User: The target is the Peptidase A1 domain-containing protein from Perkinsus olseni.

Target sequence: MSFVPLKDGYNTWTVGLKSIQVVGNATPIPLTPNMPILVDSGATYFYLPRRVLEALMVAVKSTIDPTGRRVALKEAQGEPPVLRNCADREYLPPLQVAFTSQDGSNVTVVIPQEVYVQVYDTDAGQLCALLLRESSQGEEDISIGQNLLRRYYLYFQYDQRRIGFADTMKVPSKPKGRIAAFQKRRAVRPM

Starting minibinder: MRRITEFPFAGLDIIIDADIDEEAKTLDIVVRVRETGGDEWREVKVRLTEEDDDEKLIDGLYELGLTNDEVEVINWQFNQALR

Predicted complex (target, then binder):
């Protein structure tokens, strides 16, 4: 179990955010140093300042589908991003979030699309929304809903002023169609 | 056997090589992992057929002693590289 200390000066479950990255994309996401992030049991979304959310979405959209096209998203200010085609959710990359640990190293969590994409069944069909939203309270207002960390056991230790993270869930098998791509696959990139 | 991807993650260097046999309908995969700055590679070799999902690869990665996050990232990168 890895521990992340609560930041001084806060009476909430606020910890230090070191980085946000998209797996497969090395482009840095701009954050202020030691940026505060609230771990919020009541929140549905990852709430991010506009500039952070915009940079994150550029990185997420760099992912391509099997035909070489970028995954298409509908974006509107103040709204969570929505996939134009829900089937494209399987091509979305994991998010990588790093917190400042108690010993000064990183505690890193990986949030795959199965966690950060919510599927809704509506009268008009499936709607697939990313659980990311613009924060309403300024450039230092970052929070992450505890549901986005649901693959981890979170141990809230008030007396020790820290949050423990335990990695308790094995990665599930991926959908069966993956091997069938042999039949249509081009040669992999040579070295 | 060809290099399909390589990348760093969480203090590791990761290399994935693969070979597709179209006649036998098999995919041979080698994943190599080392600590960044180290000189010792750990590896897993897996053969997948048309009837397999990625369970054999995931199990092999766990047998190397990788964390859930490392397995998630390696599996995603592997599948992306096959697209």
């Amino acid at each position: 179990m890895s521990f992340v200390p609560l930041k001084d000066g806060y009476n909430t479950w606020t910890v230090g955010l070191k980085s946000i990255q998209v797996v497969g994309n090395a482009t840095p996401i701009p954050l202020t140093p030691n940026m505060p992030i609230l771990v919020d049991s009541g929140a549905t979304y990852f709430y991010l300042p506009r500039r952070v959310l915009e940079a994150l979405m550029v990185a997420v959209k760099s992912t391509i589908d099997p035909t070489g096209r970028r995954v298409a998203l509908k974006e509107a200010q103040g709204e969570p991003p929505v996939l134009r085609n829900c089937a494209d959710r399987e091509y979305l990359p994991p998010l990588q979030v790093a917190f400042t640990s108690q010993d000064g190293s990183n505690v890193t969590v990986v949030i795959p699309q199965e966690v950060y994409v919510q599927v809704y069944d509506t009268d008009a069909g499936q709607l697939c929304a990313l659980l990311l939203r613009e924060s309403s309270q300024g450039e230092e207002d970052i929070s992450i809903g505890q549901n986005l960390l649901r693959r981890y056991y979170l141990y809230f230790q008030y007396d020790q002023r820290r949050i423990g993270f335990a990695d308790t869930m094995k990665v599930p098998s991926k959908p069966k169609g993956r091997i069938a791509a042999f039949q249509k696959r081009r040669a992999v990139r040579p070295m | 056997m060809r290099r399909i991807t390589e990348f760093p993650f969480a203090g590791l260097d990761i290399i994935i090589d693969a070979d597709i046999d179209e006649e036998a309908k098999t995919l041979d995969i080698v994943v190599r992992v080392r600590e960044t700055g180290g000189d010792e590679w750990r590896e897993v070799k897996v053969r997948l057929t048309e009837e397999d999902d990625d369970e054999k690869l995931i199990d092999g990665l766990y047998e190397l002693g990788l964390t859930n996050d490392e397995v998630e990232v390696i599996n995603w990168q592997f599948n992306q590289a096959l697209r």

Reply: All structures and binding effects here are computed predictions, not measurements.

User: Binder helix residue E55 grazes target S173, while E72 lies against target V110, P112 and V171 and salt-bridges R151. True or false: E55I with E72A weakens binding.

Reply: True, predicted binding weakens. I55 rests on target S173, but A72 barely reaches its neighbours. Alanine is probably too small for this largely hydrophobic patch.

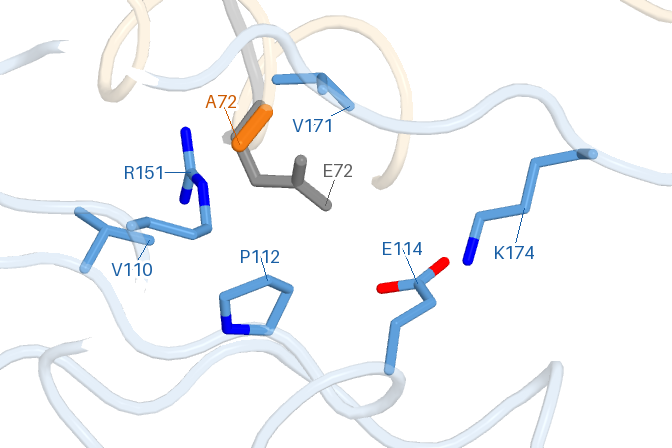
E72A beside target V110, P112, R151 and V171, with the old side chain gray, the new orange and target residues blue. Dashes in these pictures mark polar contacts in a single prediction; the text follows the consensus of the predictions, so the two can differ.

User: Strand residue K25 brushes target F182, and helix residue Q80 brushes target T63, I64 and Y91. How does K25E with Q80R compare with the starting design?

Reply: It probably outperforms it, becoming the best design so far. E25 only skims target I179, while R80 hydrogen-bonds to the target's T63 backbone. Arginine's reach may help, though neither replacement is tested alone.

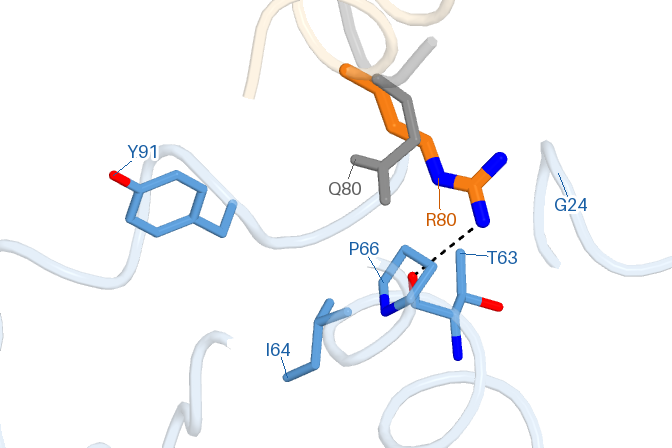
Q80R beside target T63, I64 and Y91.

User: Loop residue D53 hydrogen-bonds to target S173 and touches P175; helix residue A81 has no steady partner. What do D53P and A81V do to affinity?

Reply: They sharply lower predicted affinity. V81's backbone bonds to target R185, but P53 only grazes target K176, and binder D54 loses its bond to the target's K174 backbone. Proline may distort the loop.

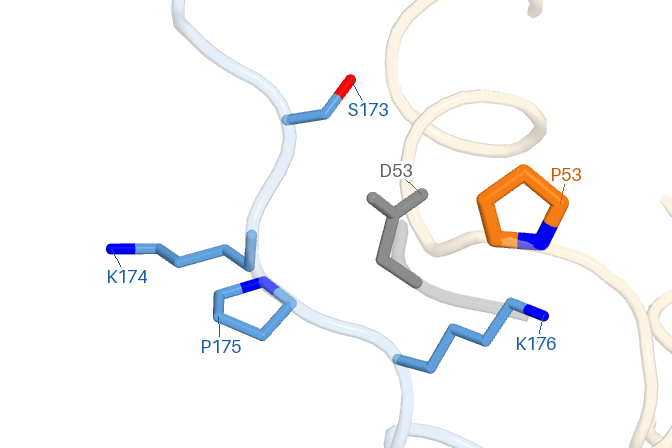
D53P beside target S173, K174, P175 and K176.

User: Strand residue D19 skims target F182; helix residue Y62 touches target K170 and bonds to V171's backbone. Any binding penalty from D19N with Y62H?

Reply: Yes, a predicted penalty. N19 has no steady contact, and H62 keeps target K170 but loses the hydrogen bond, perhaps because histidine is shorter.

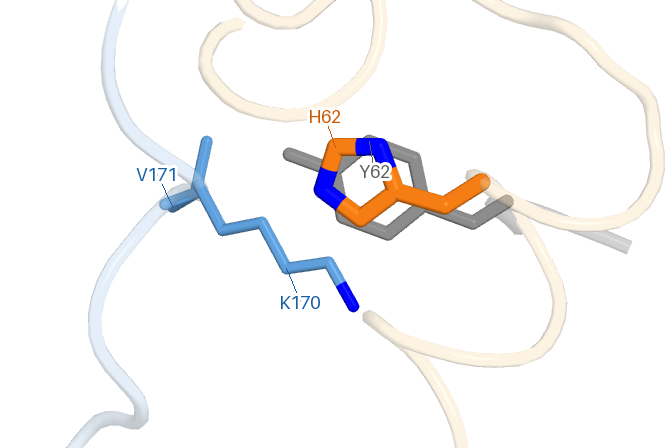
Y62H beside target K170 and V171.

User: Binder D19 grazes target F182, and helix residue Q77 grazes target V23 and G24. True or false: D19F with Q77R weakens binding.

Reply: True, modelled binding is much weaker. F19 meets target M191, while R77 barely reaches target G24. Binder I20, L27 and L48 lose packing against target R178 or I179, which may explain the drop.

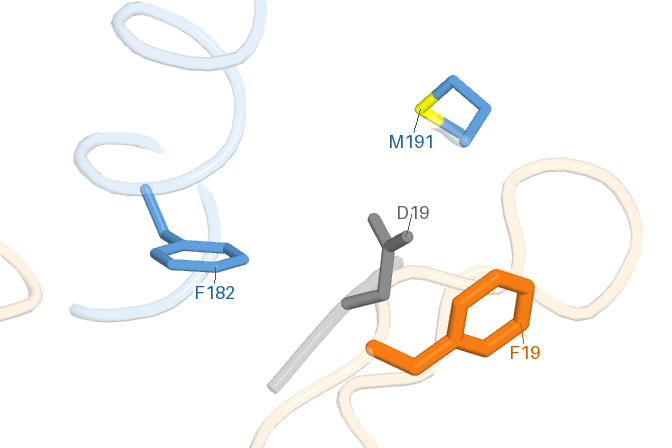
D19F beside target F182 and M191.

User: Strand residue I20 nestles against target I179, F182 and Q183, while Y62 holds target K170 and V171. Evaluate I20M with Y62W against the best design so far.

Reply: This variant probably underperforms it. M20 meets target A181 and F182, W62 covers target K170 and V171 without the hydrogen bond, and the binder shifts position. The new shapes may fit less well.

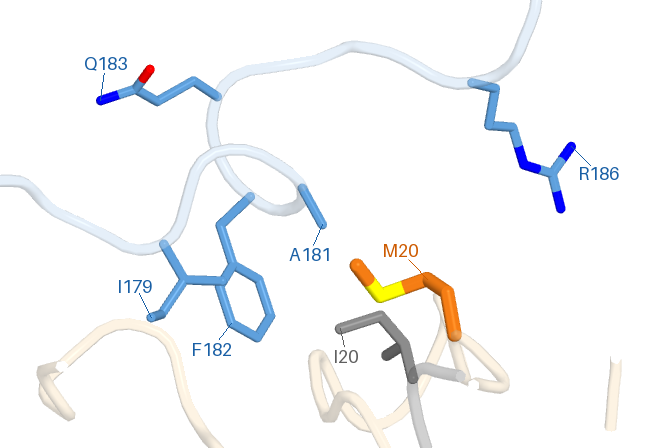
I20M beside target I179, A181, F182 and Q183.

User: On the binder's second helix, D69 touches target V110 and hydrogen-bonds to Y152, near the like-charged D167. Binder N79 bonds to target R178. What do D69F and N79E do to affinity?

Reply: Computed affinity falls steeply. F69 contacts target Q96, T108 and V110, and E79 forms salt bridges with target K174 and R178. These gains may not repay losing the Y152 bond and fitting a ring among polar groups.

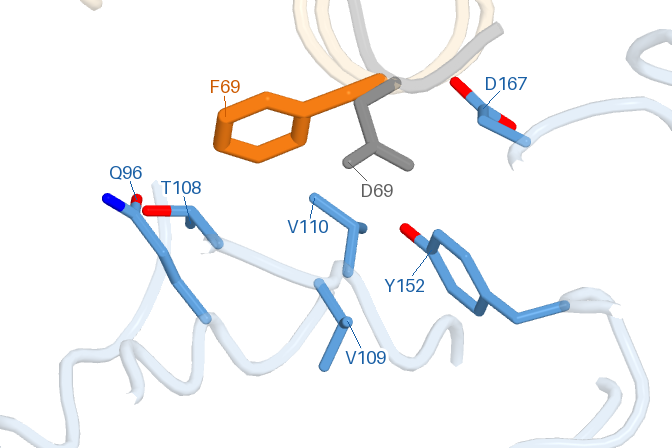
D69F beside target Q96, T108, V110, Y152 and D167.

User: Helix residue N68 hydrogen-bonds to target D167 and M169's backbone; terminal R83 contacts target Y91 and R185. Any penalty from N68R with R83E?

Reply: Yes, a large predicted one. The binder cannot be placed reliably, so its new contacts are unknown. Arginine may be too long to reproduce asparagine's bonds, but R83E could also be responsible.

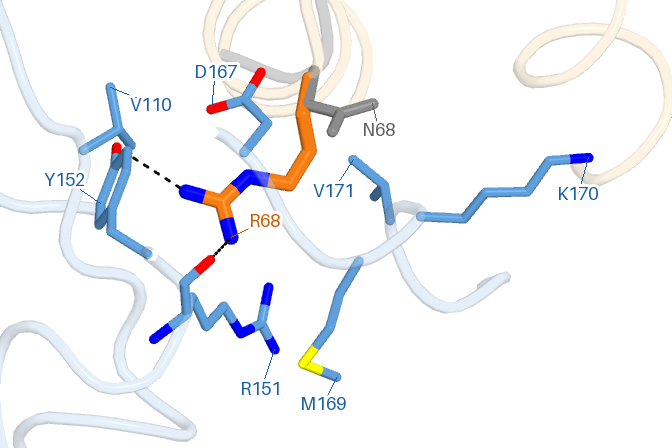
N68R beside target D167 and M169.

User: Binder D69 and N79 still bond to target Y152 and R178, respectively. True or false: D69I with N79E weakens binding.

Reply: True, it is predicted to weaken. I69 touches target V110 without bonding to Y152, and E79 again makes both salt bridges. With N79E shared, isoleucine appears less harmful than phenylalanine, perhaps because it is smaller. The effect of N79E itself remains unresolved.

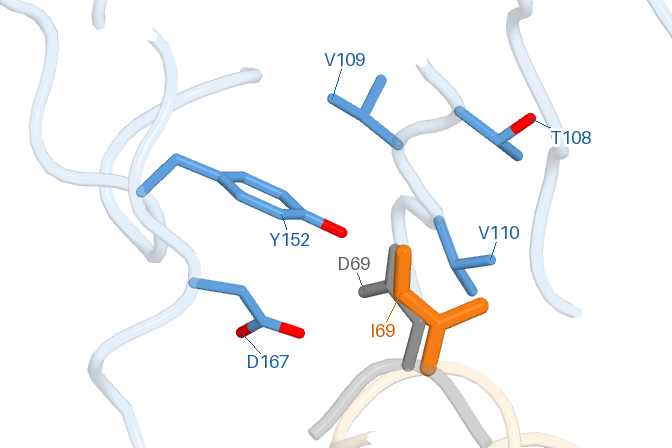
D69I beside target V110, Y152 and D167.

User: Binder D69 and E72 both touch target V110 and sit near target acids, D167 and E114 respectively. Evaluate D69N with E72I.

Reply: This variant probably outperforms the best design so far, and both replacements carry forward. N69 hydrogen-bonds to target R151, Y152 and the T108 and V110 backbones. I72 gives up the R151 salt bridge but covers target P94, V110, P112 and V171. Less charge repulsion, an amide that can donate hydrogen bonds and a better hydrophobic match may all contribute.

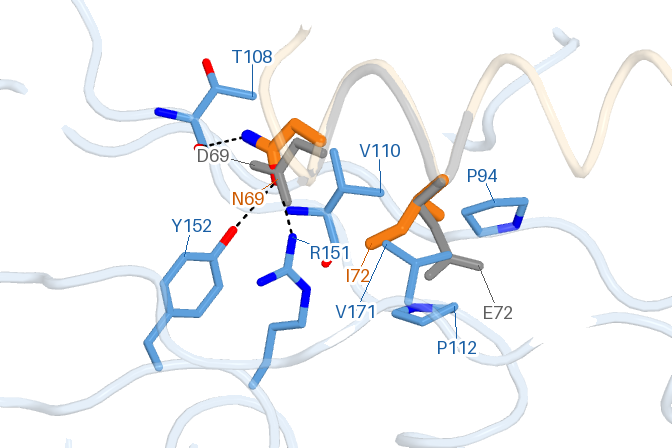
D69N and E72I beside target P94, T108, V110, P112, R151 and Y152.

User: First-strand residues R2 and I4 both touch target M191, and R2 also bonds to its backbone. What do R2M and I4Y do to affinity?

Reply: They greatly lower expected affinity. M2 has no lasting contact, and Y4 lies against target F182 and R185 instead. Releasing the target's tail may be the cost.

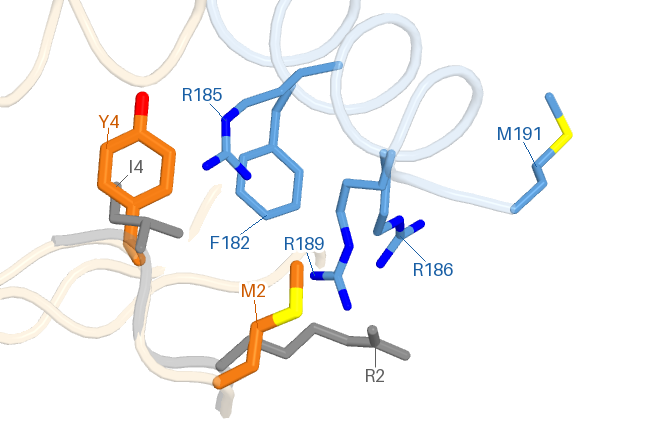
I4Y and R2M beside target F182, R185 and M191.

User: Binder I4 rests on target M191, and loop residue T49 skims target I179. Any penalty from I4G with T49V?

Reply: Yes, the prediction shows one. G4 loses contact, V49 only brushes target F182, and binder I20 leaves target I179 and F182. Glycine removes a packing side chain and may loosen the strand.

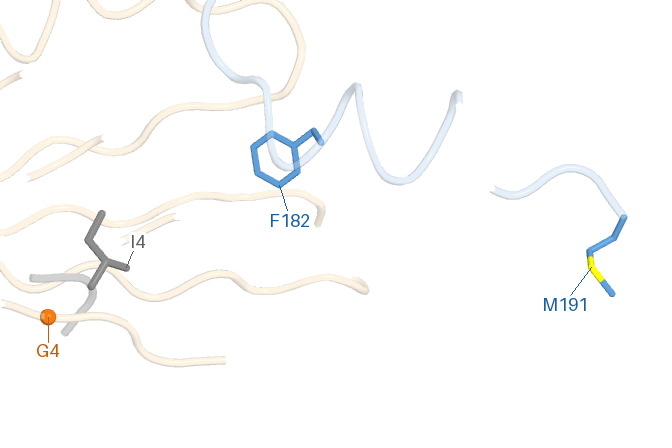
I4G beside target F182 and M191.

User: Strand residue L27 lies against target R178 and F182, and helix residue V71 against target V171. True or false: L27F with V71E weakens binding.

Reply: True, modelled binding weakens. F27 keeps target R178 and trades F182 for I179, while E71 finds no steady partner. A charge probably suits the target's valine poorly, though the larger ring may also matter.

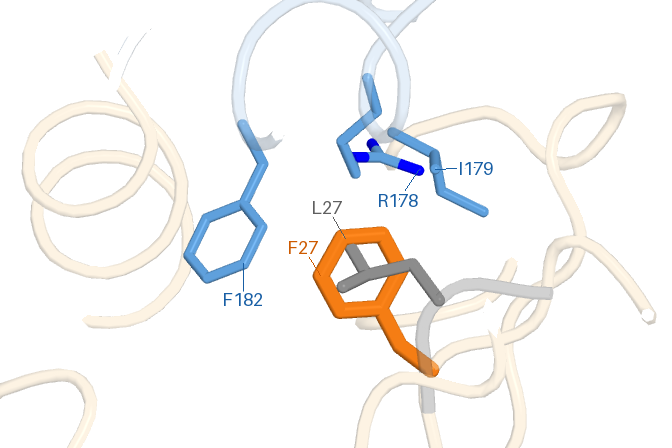
L27F beside target R178, I179 and F182.

User: Binder I20 contacts target I179, F182 and Q183, while Q77 skims target V23 and G24. Evaluate I20L with Q77H.

Reply: It probably matches the best design so far, which stays unchanged. Both new residues keep the same partners, suggesting that leucine can stand in for isoleucine here.

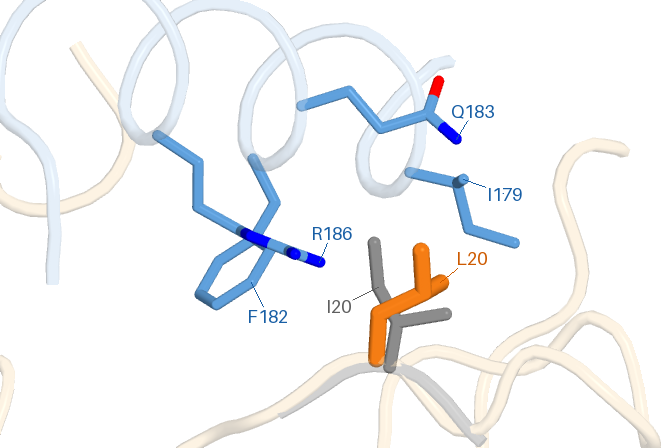
I20L beside target I179, F182 and Q183.

User: Near the second helix's end, R80 bonds to the target's T63 backbone and L82 touches target R178, A181 and F182. What do R80E and L82V do to affinity?

Reply: They lower predicted affinity. E80 salt-bridges target R69 but loses the T63 bond, and V82 keeps target F182. Glutamate's side chain cannot donate hydrogen bonds as arginine's does, a plausible cause.

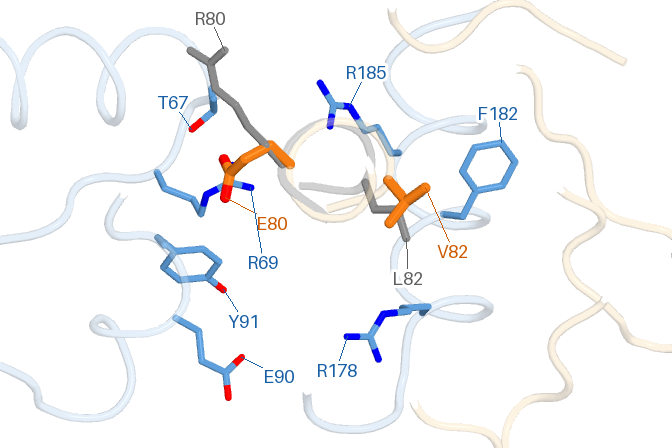
L82V and R80E beside target R69, R178, F182 and R185.

User: Binder Y62 now only grazes target V171, and L82 touches target R178, A181 and F182. Any penalty from Y62M with L82V?

Reply: None; it is a predicted bonus, and both are kept. M62 also just grazes target V171, and V82 rests on target R178 and F182. These contacts do not explain the gain, though new hydrogen bonds from binder E50 and D52 to target R178 may contribute. Since L82V is tolerated here, R80E looks the likelier liability in the previous variant.

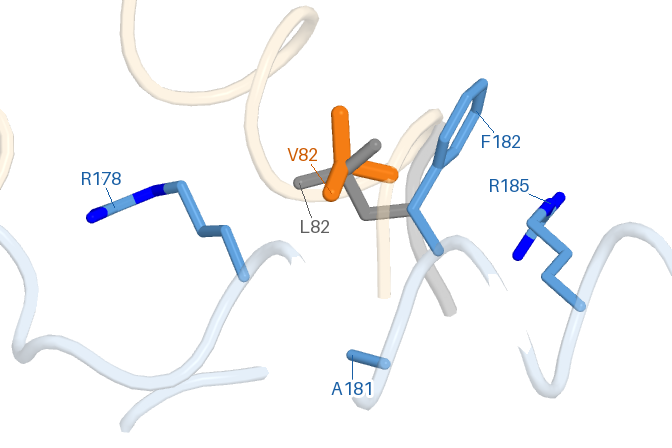
L82V beside target R178, A181 and F182.

User: Which design is best overall?

Reply: The one carrying K25E, Y62M, D69N, E72I, Q80R and L82V. It is predicted to bind far better than the start, with a confidently modelled interface.

Final sequence: MRRITEFPFAGLDIIIDADIDEEAETLDIVVRVRETGGDEWREVKVRLTEEDDDEKLIDGLMELGLTNNEVIVINWQFNRAVR

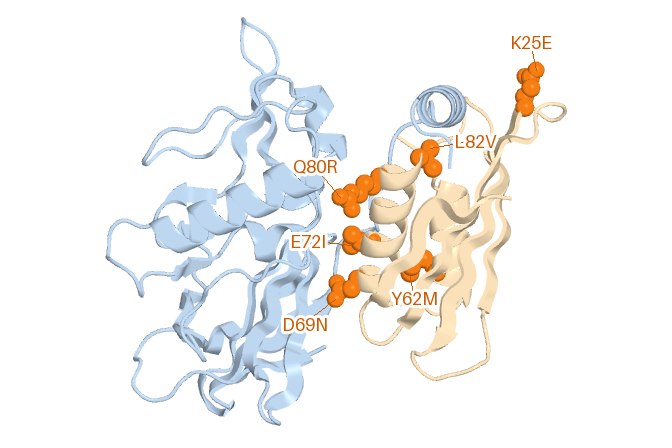
The final complex, with the target pale blue, the binder pale orange and side chains that differ from the start as orange spheres.

User: What does this target want from a binder?

Reply: The predictions favor a second helix with hydrophobic V71, I72, V73 and W76 across target V23, P94, V110, P112 and V171. Beside them, they favor small neutral amides: N68 for target D167, and N69 for target T108 and R151. Further along, N79 and R80 hydrogen-bond to target R178 and T63, respectively.

They also favor aliphatic side chains at binder positions 4, 20, 27 and 82 around target F182, and an acidic loop at binder positions 50 to 54 along the target's basic K174 to R178 stretch.

Because replacements come in pairs, individual blame is tentative. Still, the predictions disfavor alanine at binder position 72, glycine or tyrosine at 4, proline at 53, arginine at 68, hydrophobic residues at 69, and glutamate at 71 or 80. An added salt bridge alone is no assurance of better predicted binding.